# Substitutions in a nanobody designed against quinol monooxygenase YgiN

A protein surface that mixes oily and charged side chains poses a double problem. A binder must cover the nonpolar groups without colliding with them, and it must replace the water it strips from the polar ones. The site examined here, formed by helices, strands and loops of the quinol monooxygenase YgiN from Armatimonas, was such a surface.

Target sequence: MVIIEVTSTVHPDKRDAALEAMHVMGVETRKEPGCLHYRFYQDIDDPNTFFVYERWTDGAALDAHMKTPHMDAFRQVVPQAVVGQPIFARYDLEDK

Starting nanobody sequence: QVQLQESGGGLVQPGGSLRLSCAASGFTIRNFDLRWYRQAPGEEREFVAFISMSSTTTNYADSVKGRFTISRDNGKNTLYLQMNSLKPEDTAVYFCVAEGSFLGPSWGQGTQVTVSS

Predicted complex (target, then binder):
Amino acid sequence: MVIIEVTSTVHPDKRDAALEAMHVMGVETRKEPGCLHYRFYQDIDDPNTFFVYERWTDGAALDAHMKTPHMDAFRQVVPQAVVGQPIFARYDLEDK
Amino acid sequence: QVQLQESGGGLVQPGGSLRLSCAASGFTIRNFDLRWYRQAPGEEREFVAFISMSSTTTNYADSVKGRFTISRDNGKNTLYLQMNSLKPEDTAVYFCVAEGSFLGPSWGQGTQVTVSS
Repeated sequence: MVIIEVTSTVHPDKRDAALEAMHVMGVETRKEPGCLHYRFYQDIDDPNTFFVYERWTDGAALDAHMKTPHMDAFRQVVPQAVVGQPIFARYDLEDK
Repeated sequence: QVQLQESGGGLVQPGGSLRLSCAASGFTIRNFDLRWYRQAPGEEREFVAFISMSSTTTNYADSVKGRFTISRDNGKNTLYLQMNSLKPEDTAVYFCVAEGSFLGPSWGQGTQVTVSS
């Protein structure tokens, strides 16, 4: 099982576009066979900061996720909205 | 600032080997899909090799299959390309590329590989 956590902050002027892209990403990603959990959360102290918590069956499921059409659409919006460097954490559990 | 720096290029005879390195700074490659591209003079950039974020999937251009091996060392934050049985057709500037979910593609500056007698 693979756990991914990403914290990112977006430009206030681009937040609405980023939110829409994150919503669509969540809806489509939860349909993926290897997706055990995928949800965005907004920071209660900073409305421009978002956290995504992801659980995947294995590395192959995560790799497939990176190649989906909804990932391609996400990349057209969210990277352009991001301020600074996102904070990534990855945990590989009970396997390799 | 996100940066990629290639090294290890040079002049080599046909049949020889080189190992290219791509050192990343300002980000952790563990969370990125990584690729090598190459560009010969007057030509478009050509895909060479791919390694997935989890390192479980690799893909190669048909022209390099069996001769080139892509790998990564997440501990050293470095991507590699082992190039064996080099041919004059492999002469090009080689670029590394990193692409993530929240960051767009980042390109290195390139390293020259020349295969000639």

All structures and binding changes were computed, and none was measured. Residues were numbered sequentially along each chain, without an antibody numbering scheme. Each mutant was built from, and compared with, the best design up to that point, called the incumbent. Substitutions always refer to the nanobody, whose binding loops are CDR1, CDR2 and CDR3.

## CDR2 and the tip of CDR3

Introduced into the starting design, S52R produced a large loss in predicted binding. In CDR2, Ser52 had rested against the target's Asp63 and hydrogen-bonded to it, whereas the mutant could not be placed on the target with confidence. Arginine complements aspartate in charge, but its long side chain probably did not fit where a small hydroxyl had served.

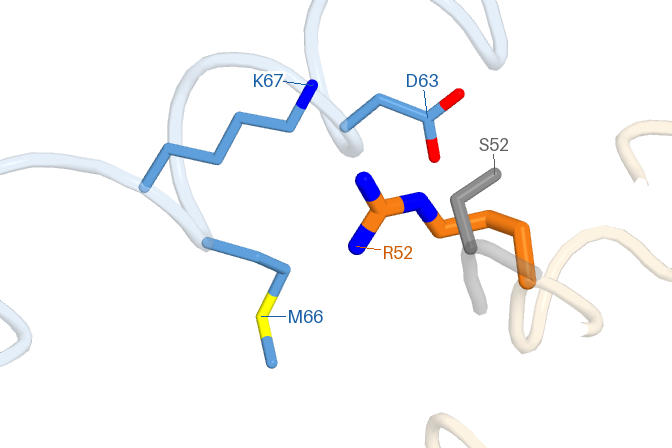
S52R beside target Asp63, Met66 and Lys67, with the old side chain in gray, the new one in orange and target residues in blue. Throughout, dashed lines are the polar contacts of just the one model drawn; the description keeps to bonds found in a majority of the models.

There was reason to expect that S101Y made binding much weaker. Ser101, in CDR3, had lain against target Met71, and with tyrosine no reliable complex emerged. Although aromatic rings often pair well with methionine, this position apparently lacked room for one.

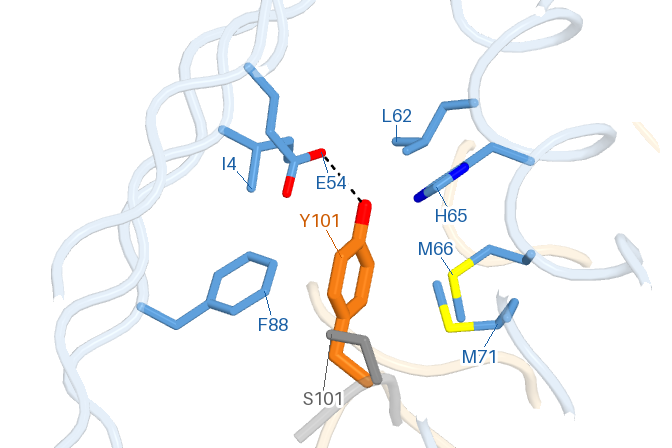
S101Y with target residues including Leu62, Met66, Met71 and Phe88.

The S54D mutant was predicted to be far less able to bind. Ser54 of CDR2 had touched target Gly59 and formed side-chain and backbone hydrogen bonds with Asp63, but the mutant's position was uncertain. A larger side chain may have disturbed this close fit, with repulsion between the two carboxylates as a possible added cost.

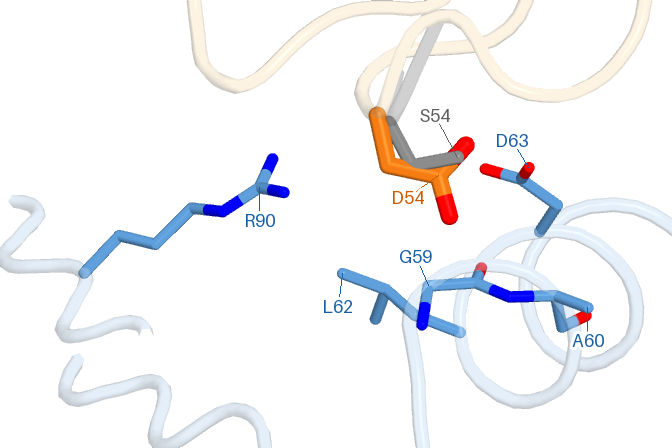
S54D laid onto the earlier design's pose, near target Gly59, Asp63 and Arg90.

Between F102L and the incumbent, the predicted advantage lay with the incumbent. Phe102 of CDR3 had occupied a largely hydrophobic pocket lined by target Val6, Ser8, Phe40, Val52, Phe74, Val78, Pro86 and Phe88. The mutant gave no dependable pose. Leucine, though also nonpolar, is smaller and lacks a flat ring, so it probably filled the pocket less well.

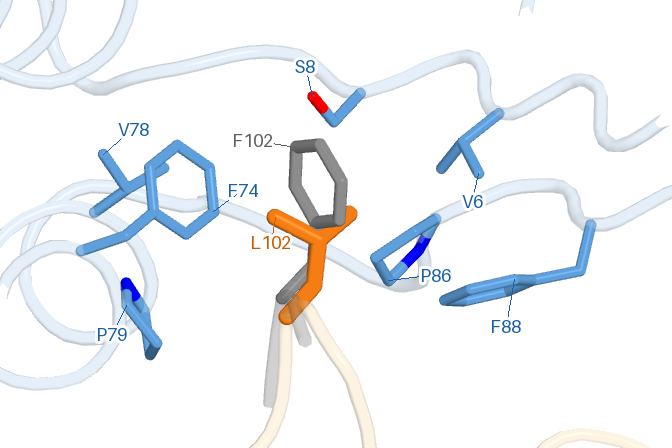
F102L among target Val6, Phe74, Val78, Pro86 and Phe88.

G104P gave an improved predicted affinity, and this mutant became the incumbent. Gly104 in CDR3 had only grazed target Pro79, whereas the new proline packed against it. The ring supplied nonpolar surface and, by restricting the backbone, may also have steadied the loop.

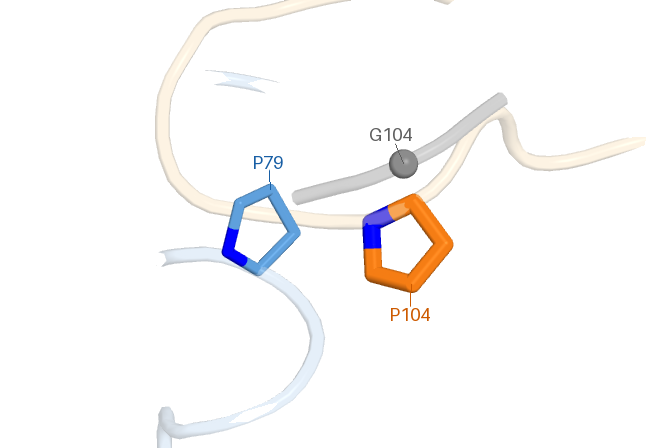
G104P next to target Pro79.

## CDR1 and CDR3 along the target's strands

Carrying N31F, the binder was expected to attach about as firmly as before, so the substitution was not kept. Asn31 of CDR1 had contacted target Phe88, and phenylalanine extended that contact to Ala89 and Arg90. The wider coverage brought no evident benefit, which the contacts alone did not explain.

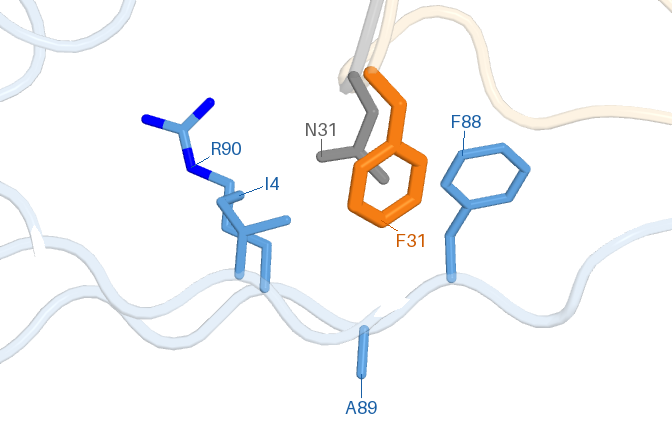
N31F with target Ile4, Phe88, Ala89 and Arg90.

Introduced together, D33E and F102S produced a large loss in computed binding. Asp33 of CDR1 had sat near the like-charged target Asp63, and Phe102 had filled the pocket. No credible pose remained. Glutamate preserved the unfavorable charge, while serine put a small polar group in place of a buried ring. The latter seemed the likelier cause, but the two were not separated.

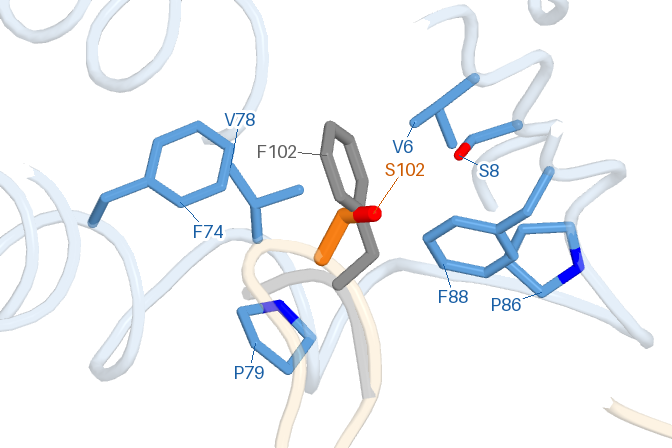
F102S, one of the paired substitutions, among target Val6, Phe74, Val78 and Phe88.

There was reason to expect that R30S with S101A made binding stronger, and both passed into the incumbent. Arg30 of CDR1 had formed a salt bridge with target Asp92 but had also pressed against the like-charged Arg90. Serine gave up both interactions and kept the backbone hydrogen bond to Arg90. Ala101 contacted target Met71 and Phe74, as Ser101 had in the preceding incumbent.

Elsewhere, the binder's Phe32 and Leu103 gained packing on target Phe88, its Met53 gained a backbone hydrogen bond to Arg90, and its Phe102 lost contact with Ser8. Relief of charge repulsion and removal of a hydroxyl from nonpolar surroundings were both plausible causes, and neither substitution could be credited alone.

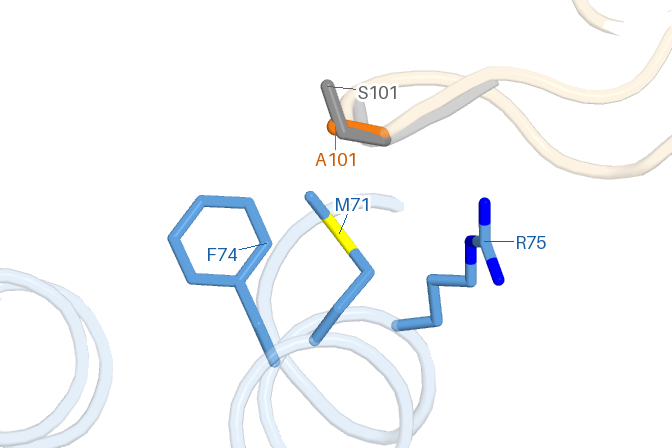
S101A, one of the paired substitutions, beside target Met71, Phe74 and Arg75.

The mutant combining S30F and F102L was predicted to be far less able to bind. Phe30 retained the backbone hydrogen bond to target Arg90 and added packing against it. Leu102 reached target Val6, Phe74, Pro86 and Phe88, but no longer Phe40, Val52 or Val78. The binder's Ala101 and Leu103 also lost their respective contacts with Phe74 and Phe88. An underfilled pocket agreed with the earlier F102L result, although Phe30 may have added to the loss.

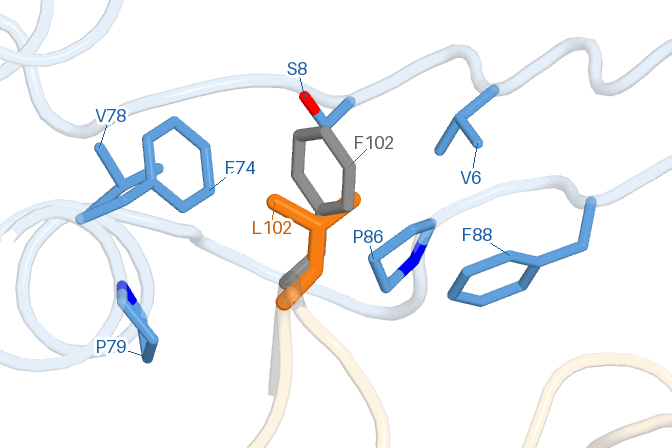
F102L, one of the paired substitutions, with target Val6, Phe74, Val78, Pro86 and Phe88.

The comparison of F32I plus L103N with the incumbent went heavily to the incumbent in predicted binding. Phe32 of CDR1 had leaned on target Phe88, while Ile32 made no lasting contact. Leu103 of CDR3 had covered target Pro86 and Phe88, but asparagine merely brushed these and their neighbors. The binder's Phe102 picked up Pro86, yet this apparently did not offset the nonpolar cover lost at both positions.

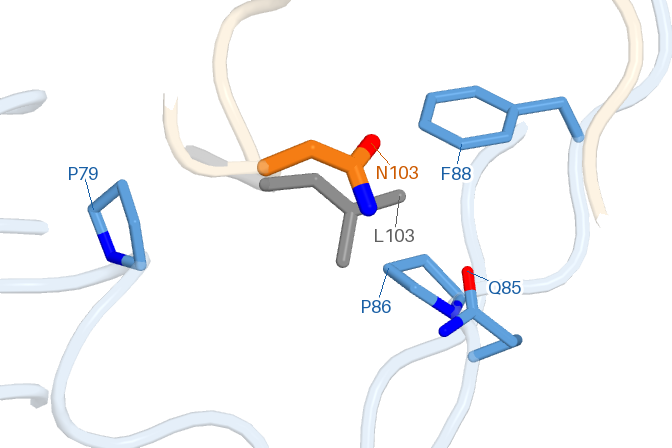
L103N, one of the paired substitutions, near target Pro79, Gln85, Pro86 and Phe88.

Tested again in the newer incumbent, N31F left predicted affinity essentially conserved and was not retained. Where asparagine had touched target Phe88, the ring also reached Ile4, Ala89 and Arg90. The binder's Asp33 gained contact with target Met66, and the Met53 backbone switched its hydrogen bond from Arg90 to Asp63. However, the binder's Phe32 and Leu103 both left Phe88, suggesting that contacts had been traded with no net gain.

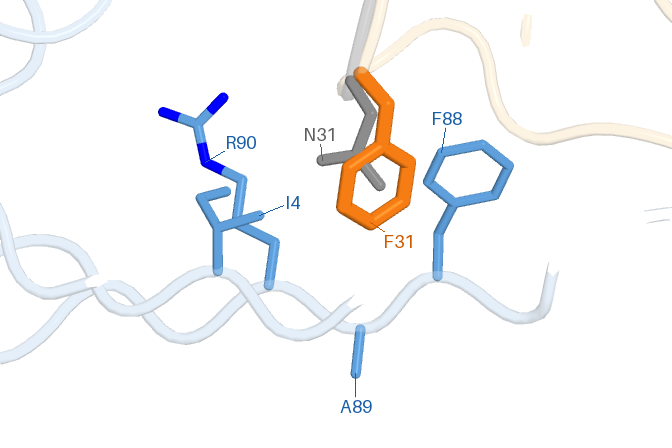
N31F in the newer background, with target Ile4, Phe88, Ala89 and Arg90.

Carrying F32L, the binder was expected to attach less firmly. Like isoleucine before it, leucine failed to maintain the contact with target Phe88. The binder's Phe102 exchanged target Phe40 for Pro86, Ala101 left Phe74, and Met53 lost its hydrogen bond to Arg90, although Glu99 gained a salt bridge with target Arg75. This single substitution suggested that the ring at position 32 both reached the target and helped position the other loops.

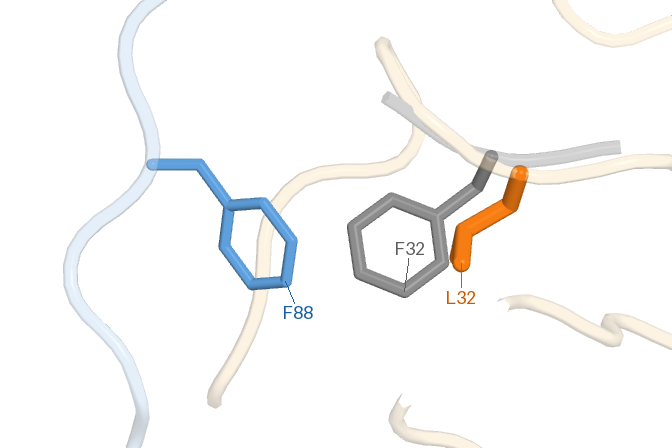
F32L near target Phe88.

## The helical face and the adjoining pocket

Introduced into the incumbent, S54R produced a large loss in predicted binding. Serine's close contacts with target Gly59 and Asp63 gave way to a complex that could not be modelled reliably. Since both an acidic and a basic replacement had fared badly, size and hydrogen-bond geometry offered a better explanation than the sign of the charge.

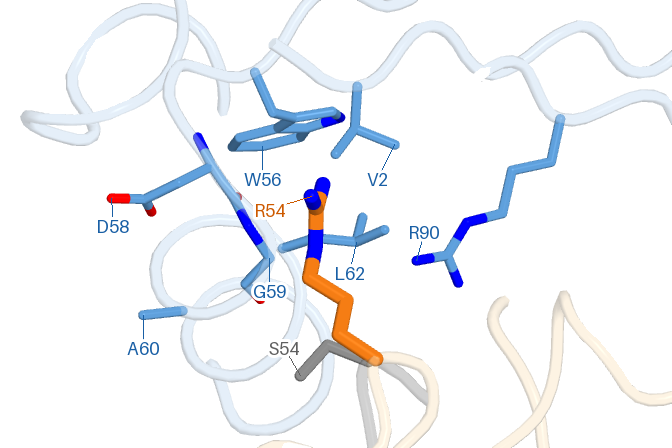
S54R laid onto the earlier design's pose, near target Asp58, Gly59, Leu62 and Arg90.

There was reason to expect that T28V with F102I made binding weaker. Position 28 in CDR1 only skimmed target Phe88, whether as threonine or valine. Ile102 kept target Val6, Val78 and Phe88 and added Val82, but lost Phe40, Val52 and Phe74, and the binder's Ala101 also left Phe74. The branched side chain probably could not reach across the pocket as the ring had, though an effect of T28V was not excluded.

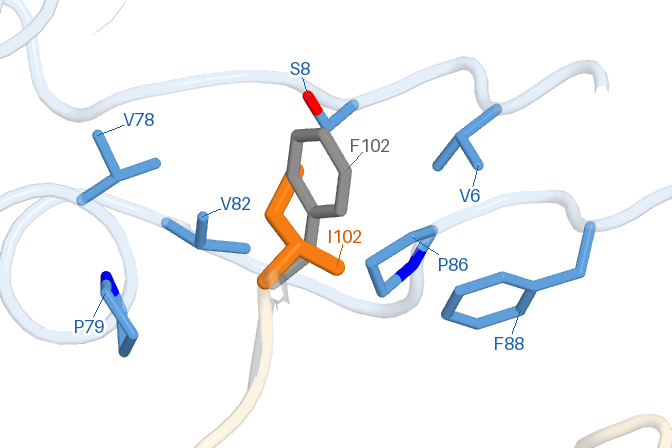
F102I, one of the paired substitutions, among target Val6, Val78, Val82 and Phe88.

The mutant bearing G100R and A101W was predicted to be much less able to bind. In CDR3, the Gly100 backbone had hydrogen-bonded to target Arg75, and Ala101 had nestled against Met71 and Phe74. The mutant had no well-defined placement. Arginine could have been repelled by Arg75, and tryptophan could have crowded the helix, as tyrosine seemed to at the same position. Their shares were unresolved.

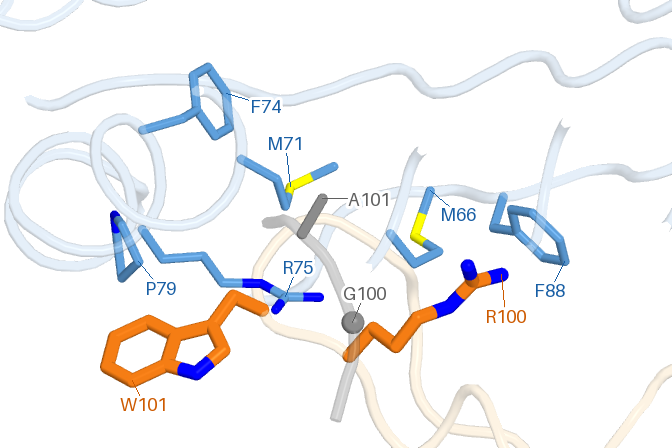
G100R and A101W with target Met66, Met71, Phe74 and Arg75.

Between S54R plus F102Y and the incumbent, the incumbent held a wide predicted advantage. Neither the hydrogen bonds of Ser54 to target Asp63 nor the pocket contacts of Phe102 could be followed in the mutant, whose pose was uncertain. Burying a tyrosine hydroxyl can be costly, but S54R had already caused a large loss alone, so little could be concluded about tyrosine.

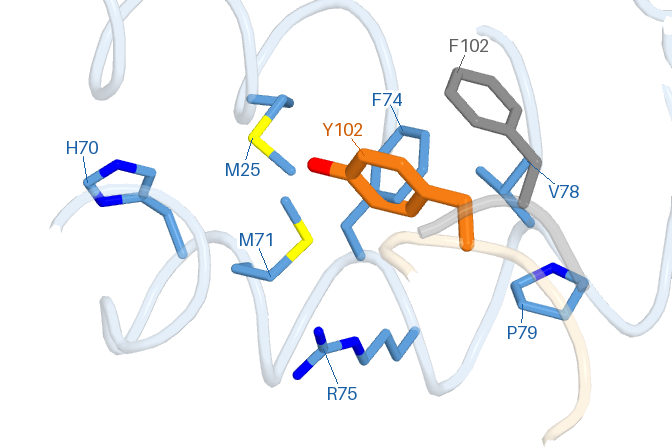
F102Y, one of the paired substitutions, laid onto the earlier design's pose near target Met71, Phe74, Arg75 and Val78.

T57E gave a greatly improved predicted affinity and was carried forward. Thr57 of CDR2 had scarcely met target Asp63, whereas glutamate formed a salt bridge with target Lys67. The binder's Ser54 gained hydrogen bonds to Arg90 and the Gly59 backbone, and the Met53 backbone moved its hydrogen bond from Arg90 to Asp63. The longer, acidic side chain appeared to reach a complementary charge and help settle CDR2 against the helix.

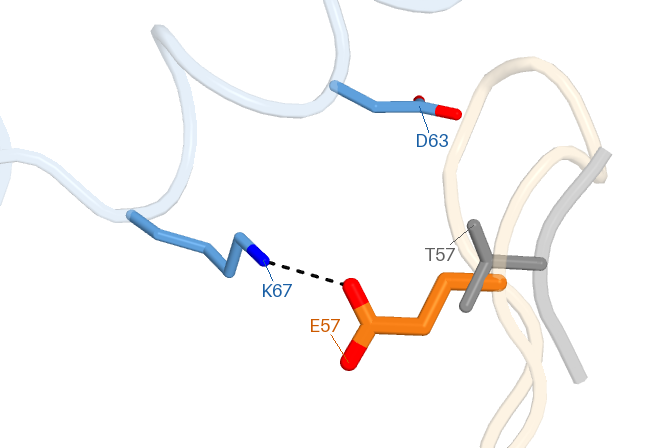
T57E with target Asp63 and Lys67.

Carrying F102G, the binder was expected to attach far less firmly. Phe102 had contacted target Val6, Phe40, Val52, Phe74, Val78 and Phe88, and without its side chain no trustworthy pose was found. Glycine presumably emptied the pocket and loosened the loop, a loss for which Glu57 apparently could not compensate.

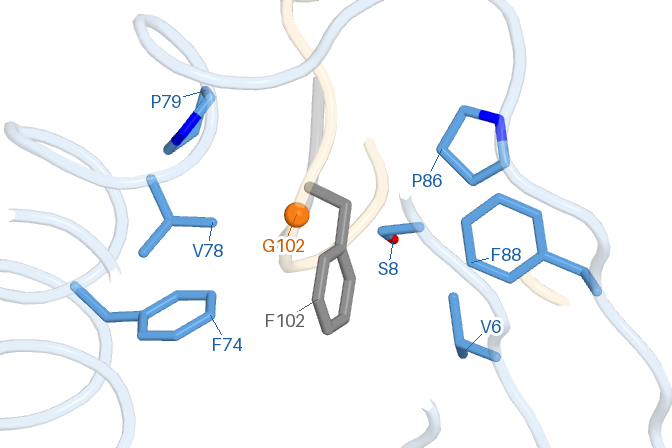
F102G among target Val6, Phe74, Val78 and Phe88.

## The assembled interface

The best design overall carried R30S, T57E, S101A and G104P. Its interface was modelled with confidence, and its predicted binding was far better than that of the starting nanobody.

Final sequence: QVQLQESGGGLVQPGGSLRLSCAASGFTISNFDLRWYRQAPGEEREFVAFISMSSTETNYADSVKGRFTISRDNGKNTLYLQMNSLKPEDTAVYFCVAEGAFLPPSWGQGTQVTVSS

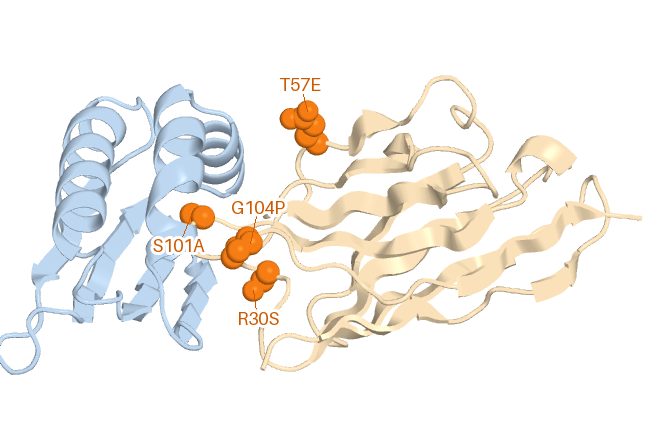
The final complex, with the target in pale blue, the binder in pale orange and the side chains that differ from the start as orange spheres.

The predictions favored a phenylalanine at binder position 102, seated among target Val6, Phe40, Val52, Phe74, Val78 and Phe88. Around this anchor they favored a small side chain at 101 against target Met71 and Phe74, and proline at 104 against Pro79. They also favored an aromatic ring at 32 on target Phe88 and, less certainly, leucine at 103 on Pro86 and Phe88.

On the polar side, the predictions favored small hydroxyl-bearing residues at binder positions 52 and 54, close to target Asp63 and Gly59, and glutamate at 57 to pair with Lys67. The backbone at binder positions 30 and 100 hydrogen-bonded to target Arg90 and Arg75, respectively. Serine at 30 and alanine at 101 were supported only as a pair, and extra aromatic surface at 31 offered no advantage. The changes to avoid, on these predictions, were smaller or aliphatic replacements for the phenylalanines at 32 and 102, bulky rings at 101, and larger, charged side chains at 52 or 54, even where the charge appeared complementary.